# Fitting a helical minibinder to FlaG

A phenylalanine sits among the helices of our target, the flagellar protein FlaG from Acidaminococcus, offering its aromatic ring to a 71-residue minibinder. All the structures and binding outcomes here were computed, and none was measured.

The target: MTNMKHRDPKTDDIYMISDRKGWRKTREGQKMTLELNEEQRAELARLQALDAKQKARVLELLENTLSAADVHVFLTLDDSKETVTISYLESCKPNKVVNINLDNPMAMLVDIFKSAGRDLLEEA

The starting binder: RRRRRRRRLAIFLLKLSEALEARDFAQVREIRADFFEAVEDDGDDDDGDLAENFIELLQELLEMDREEEER

Backbone model:
Amino acid sequence: MTNMKHRDPKTDDIYMISDRKGWRKTREGQKMTLELNEEQRAELARLQALDAKQKARVLELLENTLSAADVHVFLTLDDSKETVTISYLESCKPNKVVNINLDNPMAMLVDIFKSAGRDLLEEA
Amino acid sequence: RRRRRRRRLAIFLLKLSEALEARDFAQVREIRADFFEAVEDDGDDDDGDLAENFIELLQELLEMDREEEER
């Protein structure tokens, strides 16, 4: 289980959890927390819960924005699978699964916004 | 109309994706201003709900950035 990390050890070299971007995580900071004692794990869980709440709010706002543009989707975040599933409520279009990177919350939002924007341009 | 609203939103979402990838929150503020201008120029009532939700989304992102800098 030591390979829950990323594809490249270089991504483990950042001390940047405290680099003042509240929901941005670095692989180095994440790696350090994985080796934490019980008290440090509880604090990590608290910070992760706050981060998840912010992600869910942004996804809810994106759902509402798309609905106002007459695009009815449901966005489901699965942190354990590292995915966001786009479910299309008004079409026969199959669910779209977007892989996300939990090491960088901005990377998650980048991928979701990019996917949503491309879907709107395709008008499918 | 409906197709035009979808295309406009798509352009703003793609711009937002690029700004977030670059971690350029000054660009996010510019996107907010550009979006306000586009909605006001359109004058379409249907844009009201879209504008409210998208502006609130942009505000949430900007607030997240500020909270991180203060910690």
């Amino acid at each position: 289980m030591t390979n829950m990390k990323h594809r490249d050890p270089k991504t483990d070299d950042i001390y940047m959890i405290s680099d003042r971007k509240g929901w941005r995580k670095t692989r180095e900071g994440q790696k350090m927390t994985l080796e934490l004692n019980e008290e440090q794990r509880a604090e990590l869980a608290r910070l992760q819960a706050l981060d998840a709440k912010q992600k869910a709010r942004v996804l809810e706002l994106l759902e509402n924005t798309l609905s106002a543009a007459d695009v009815h989707v449901f966005l489901t975040l699965d942190d354990s699978k590292e995915t966001v599933t786009i479910s299309y409520l008004e079409s026969c279009k199959p669910n779209k699964v977007v892989n996300i990177n939990l090491d960088n919350p901005m990377a998650m939002l980048v991928d979701i916004f990019k996917s949503a924007g491309r879907d709107l341009l395709e008008e499918a | 109309r409906r197709r035009r609203r979808r295309r406009r939103l798509a352009i703003f979402l793609l711009k937002l994706s690029e700004a977030l990838e670059a971690r350029d929150f000054a660009q996010v503020r510019e996107i907010r201003a550009d979006f306000f201008e586009a909605v006001e120029d359109d004058g379409d009532d249907d844009d009201g709900d879209l504008a409210e939700n998208f502006i609130e989304l942009l505000q949430e992102l900007l607030e997240m950035d500020r909270e991180e800098e203060e910690r």

That phenylalanine is F113, and the binder initially surrounded it with L16, S17 and L20 from helix 1, and L57 and L61 from helix 3. Helix 1 also followed FlaG from V110 to L121, while helix 3 followed it from Q54 to A69. Each candidate was made by mutating the incumbent, the best binder so far.

## 1. A10→G/D46→G/F54→W/L61→V

As far as predicted binding went, A10→G/D46→G/F54→W/L61→V was beneficial. In helix 3, the shorter V61 kept FlaG's F113 and traded its V58 for L109. Binder G10 and W54 only grazed surfaces their predecessors had rested against, and position 46 made no lasting contact. Meanwhile, binder L13 reached the target's F113, so the helices may have settled more favorably. No single mutation could take the credit, and all four were carried forward.

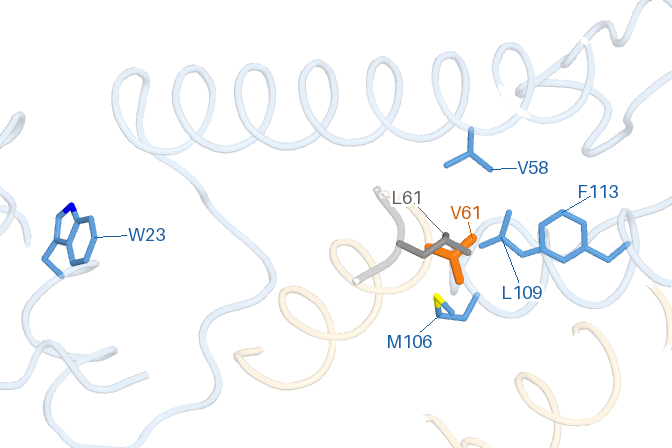
L61→V near FlaG's V58, L109 and F113, with the old side chain gray, the new one orange and target residues blue. In every panel, a dashed line is a polar contact in that particular model; a bond that most other predictions lack is treated as absent in the text.

## 2. R23→Q/L50→G/L57→I/E68→D

Compared with the incumbent, R23→Q/L50→G/L57→I/E68→D produced far looser predicted binding, with no reliable placement on the target. Binder L57 had nestled among FlaG's L61, L62 and F113, where isoleucine's earlier branch may fit poorly. Glycine also removed the side chain facing target T65 and A68, while aspartate shortened the one hydrogen-bonded to target N104.

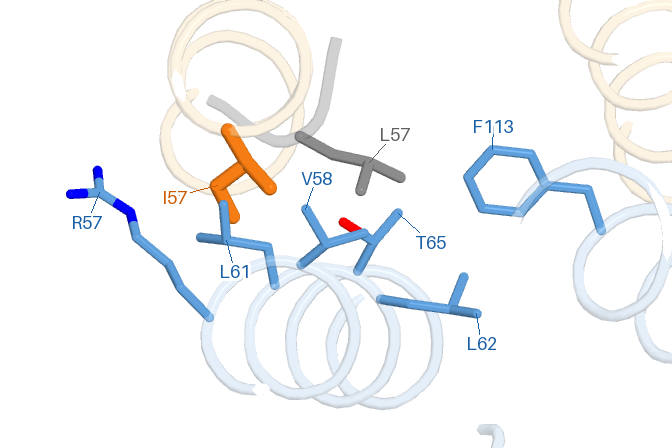
L57→I, laid onto the incumbent's pose, beside FlaG's L61, L62 and F113.

## 3. S17→A/D49→V/W54→F/E70→R

Benchmarked against the incumbent, S17→A/D49→V/W54→F/E70→R ranked lower for predicted binding. In helix 1, alanine lacked the hydroxyl that had bonded to the backbone of FlaG's V110, and it lost touch with F113 too. Those losses perhaps outweighed binder F54's new contact with that ring. Positions 49 and 70 stayed peripheral.

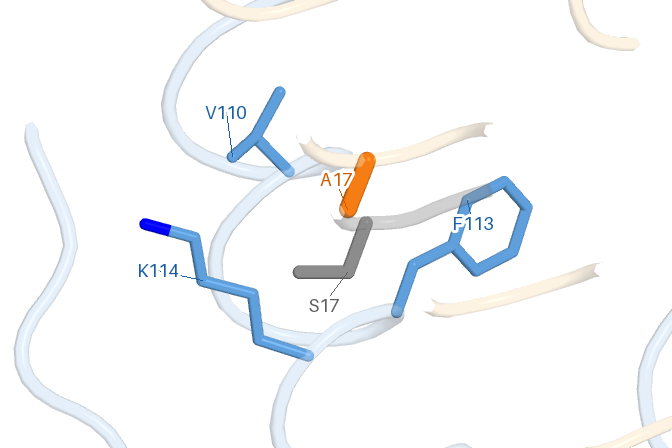
S17→A beside the target's V110, F113 and K114.

## 4. L9→K/L13→I/R23→E/E63→A

Computed affinity following L9→K/L13→I/R23→E/E63→A turned out much lower, and no dependable complex emerged. Binder L9 had lain against FlaG's T65, L66 and L120, and binder L13 against its L62, F113, A116 and G117. Adding a charge and changing a shape in this largely nonpolar patch probably mattered more than the two mutations at the fringe.

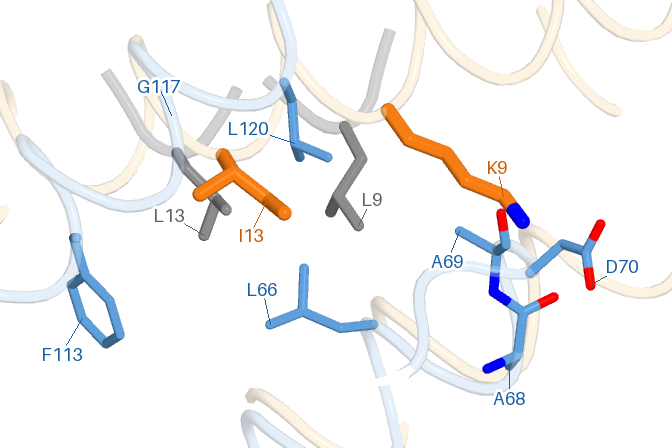
L13→I and L9→K, overlaid on the incumbent's pose, near target L66, F113, G117 and L120.

## 5. R5→L/V61→A

Grafting R5→L/V61→A onto the incumbent greatly loosened its modelled grip, leaving its position uncertain. Binder R5 had only brushed target A68, whereas V61 had met target L109 and F113. Alanine may have been too small to fill that space, though its effect was not isolated.

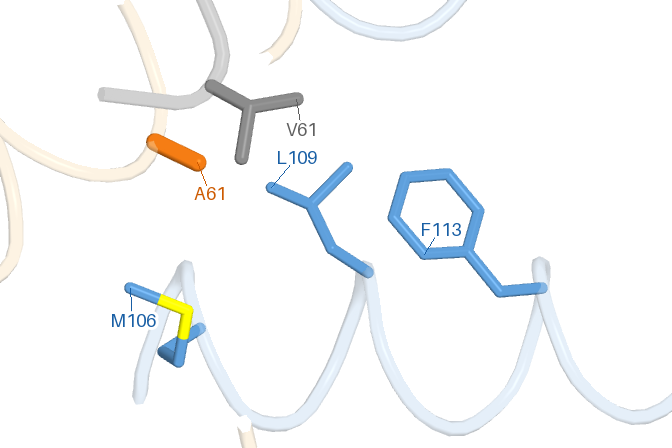
V61→A facing FlaG's M106, L109 and F113.

## 6. L14→F/L20→G/E21→R/E63→P

For predicted binding, L14→F/L20→G/E21→R/E63→P was detrimental. The pose shifted, with binder position 14 leaving target K114 and G117 for F113. Glycine gave up L20's packing against target M106 and F113, and R21 brought a positive charge close to target K114. Glycine and proline also tend to destabilize helices, so several causes were plausible.

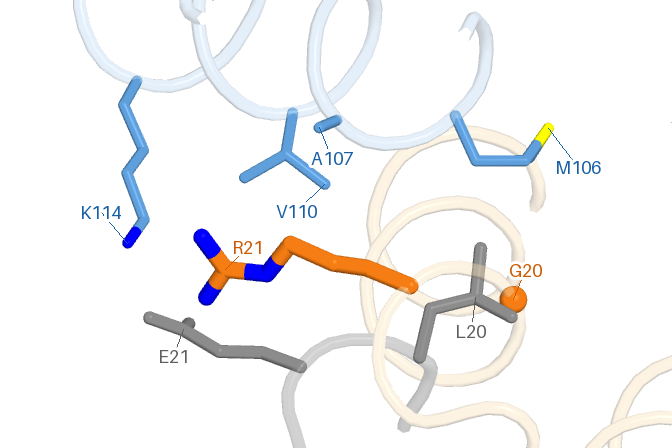
E21→R and L20→G near target M106, V110 and K114, with the old binder laid onto the new pose.

## 7. R7→H/I11→L/L13→Y/L14→I

Relative to the incumbent, R7→H/I11→L/L13→Y/L14→I gave much weaker predicted binding, without a trustworthy pose. Binder R7 and I11 had leaned on target L121, while L13 and L14 flanked target G117. A glycine lets a neighboring helix approach closely, so the bulky, polar-tipped tyrosine was a reasonable suspect.

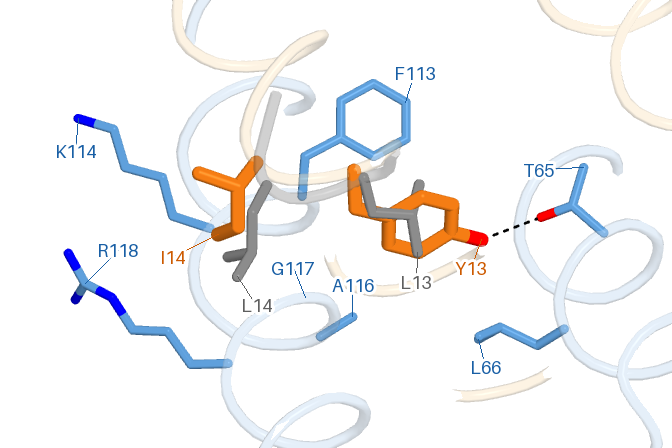
L13→Y and L14→I around FlaG's F113, K114, A116 and G117.

## 8. L9→V/E60→M

The L9→V/E60→M candidate ranked far below the incumbent for computed binding. The shorter V9 retained target L120 but no longer reached T65 or L66. In helix 3, methionine removed a negative charge beside target R57 and exchanged target V58 and L61 for Q54. Binder S17 also lost its hydrogen bond, suggesting that both helices sat less well.

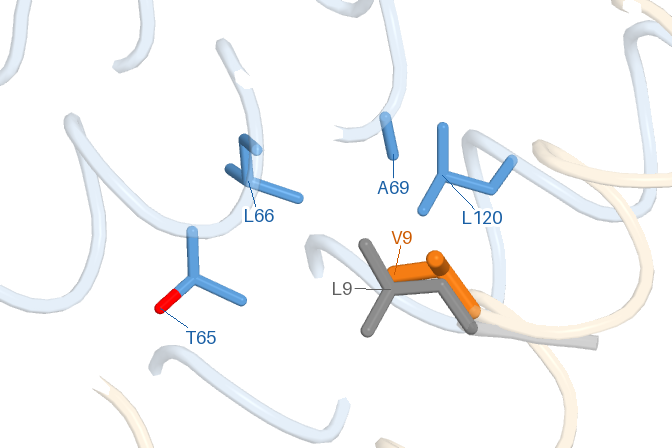
L9→V among the target's T65, L66, A69 and L120.

## 9. R2→L/V61→I

Predicted affinity after R2→L/V61→I came out lower. Near the binder's N-terminus, leucine still touched target D70 but could not form arginine's salt bridge. Binder I61 kept the same partners as valine, target L109 and F113. Either the missing charge or the added bulk could have been responsible.

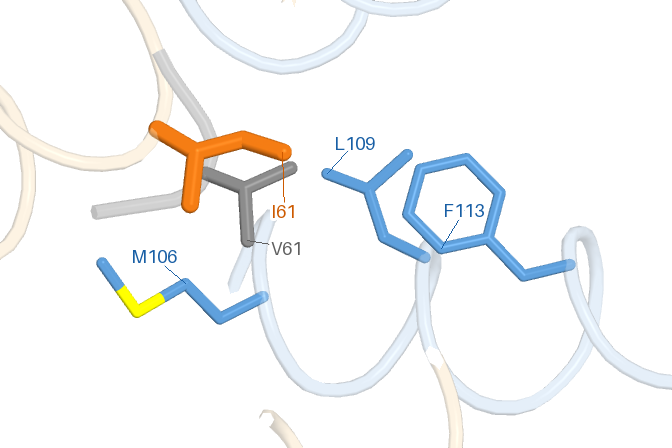
V61→I next to FlaG's M106, L109 and F113.

## 10. E21→I/E68→L

Introducing E21→I/E68→L sharply weakened the incumbent's expected hold, and no convincing arrangement was found. Binder E21 had rested against target V110, while E68 had hydrogen-bonded to target N104 and touched M106. Leucine's side chain cannot make that bond, and these rim positions may suit polar residues better.

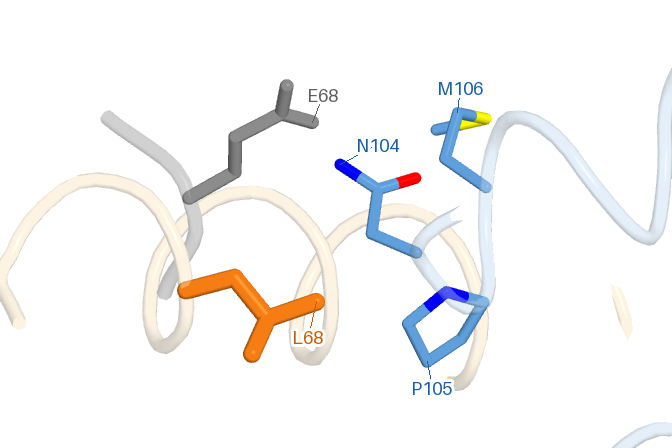
E68→L beside the target's N104, P105 and M106.

## 11. R6→H/L50→A

In terms of predicted binding, R6→H/L50→A was highly beneficial. Binder R6 had bonded to the backbone of FlaG's D70 and formed a salt bridge with its E123. Histidine instead lay against target L120 and hydrogen-bonded to E123. In helix 3, position 50 moved from target T65 and A68 to A68 and A69.

Elsewhere, binder W54 settled against target T65 and L66 as L9 left them, and binder E21 paired with target K114. Alanine may have made room for the tryptophan, although neither mutation was tested alone. This candidate became the incumbent.

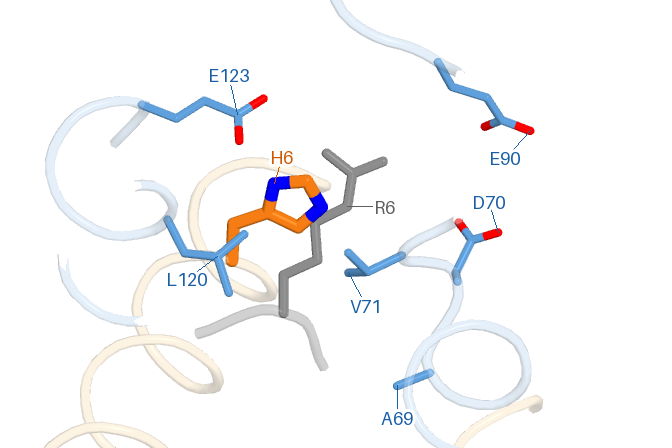
R6→H near FlaG's D70, V71, L120 and E123.

## 12. R7→Q/L13→Y

Against the new incumbent, R7→Q/L13→Y produced far looser modelled binding, and the binder could not be placed reliably. Its R7 had touched target L121 and A124, and its L13 target F113, A116 and G117. Tyrosine's second setback, in different company, strengthened the suspicion that it fitted poorly here, though position 7 had changed both times.

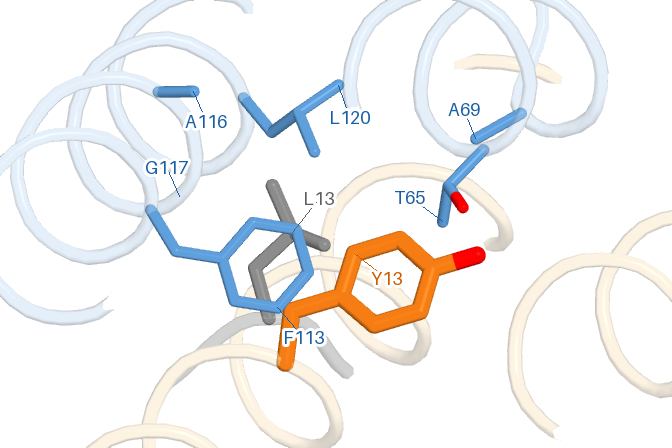
L13→Y facing the target's F113, A116, G117 and L120.

## 13. L13→F/A50→L/E56→K/E60→Q

Set beside the incumbent, L13→F/A50→L/E56→K/E60→Q ranked much lower for predicted binding. Binder F13 actually reached further, adding target L62, L66 and L120. But replacing the helix 3 glutamates removed their salt bridges to target R57, and with leucine back at 50, binder W54 lost target T65. The extra hydrophobic contact apparently could not compensate.

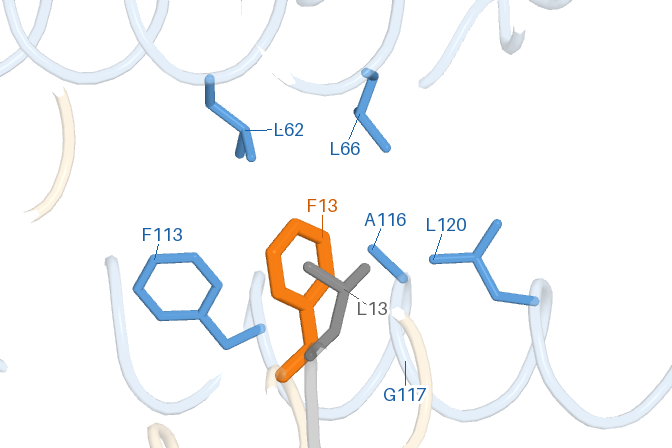
L13→F amid FlaG's L62, L66, F113 and L120.

## 14. R2→T/L13→G

Expected affinity following R2→T/L13→G fell steeply, with no credible bound structure. Binder R2 had only skimmed target E90. The likelier cause was glycine at 13, which removed the side chain covering target F113, A116 and G117 and may have weakened helix 1.

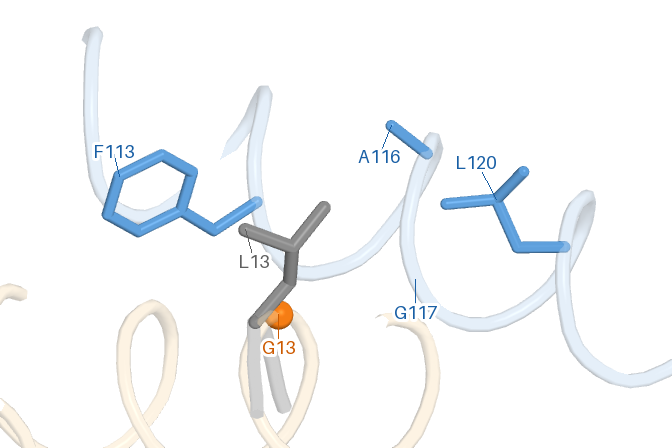
L13→G, laid onto the incumbent's pose, opposite target F113, A116 and G117.

## 15. G10→R/E56→H

Adding G10→R/E56→H to the incumbent greatly loosened its predicted grip. Binder G10 had sat lightly against target G117, L120 and L121, probably leaving little room for arginine. The binder adopted a different pose, with R10 bonding to the backbone of target A69. Histidine at 56 also lost glutamate's salt bridge to target R57.

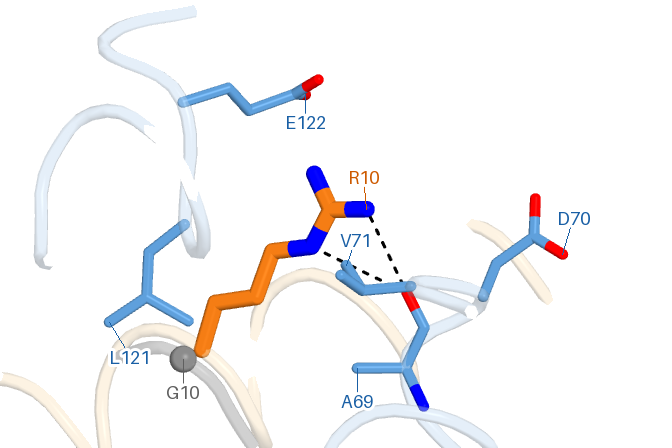
G10→R near target A69, D70 and L121, with the old binder superimposed on the new pose.

## 16. R5→L/L13→K/F25→Y/L58→I

As for computed binding, R5→L/L13→K/F25→Y/L58→I was severely detrimental, leaving the pose unresolved. Leucine could not reproduce binder R5's bonds to target A69 and D70, and lysine put a charge opposite target F113. Both seemed costlier than adding a hydroxyl to F25, beside target M106, or altering binder L58, which had no stable target contact.

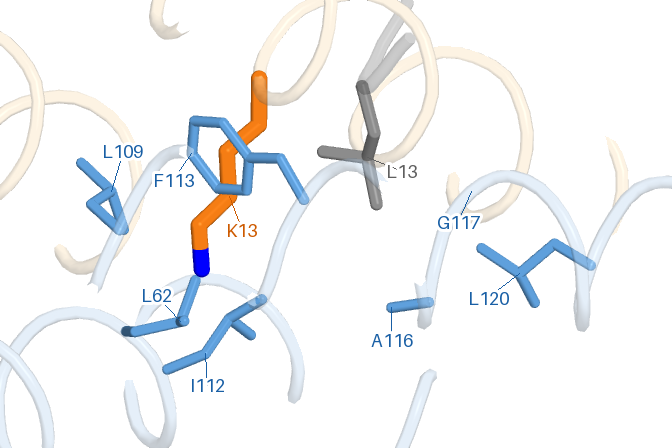
L13→K, overlaid on the incumbent's pose, near FlaG's L62, F113 and A116.

## What FlaG wants from a binder

The best design was candidate 11, carrying R6→H/A10→G/D46→G/L50→A/F54→W/L61→V. Its interface was confidently modelled, and it was predicted to bind far better than the start.

Its sequence: RRRRRHRRLGIFLLKLSEALEARDFAQVREIRADFFEAVEDDGDDGDGDAAENWIELLQEVLEMDREEEER

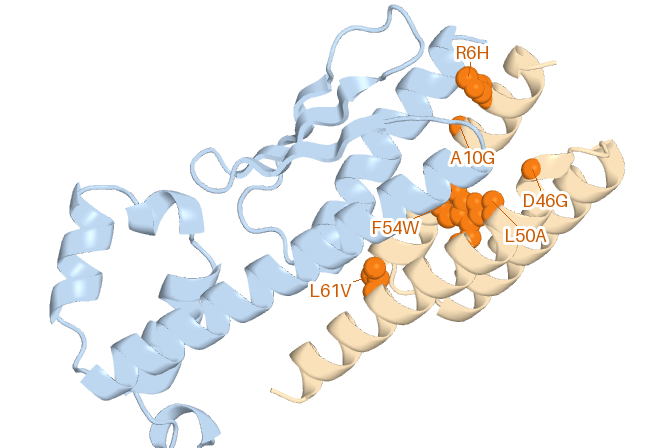
The final complex, with FlaG pale blue, the binder pale orange and side chains that differ from the start as orange spheres.

Because mutations always came in groups, the lessons for individual positions are inferences. The predictions favored a hydrophobic core around target F113, built from binder L13, L16, L20 and W54 and flanked by L9, L57 and a medium-sized V61. They favored small residues where the helices approached closely, with glycine at binder position 10 and alanine at 50.

Around that core, they favored polar partners: binder R5 for target D70, H6 for target E123, E21 for target K114, E56 and E60 for target R57, and E68 for target N104, along with serine at 17 beside target V110. They disfavored candidates that replaced L13, charged or hollowed out the core, put bulk at position 10, or stripped the rim of its glutamates.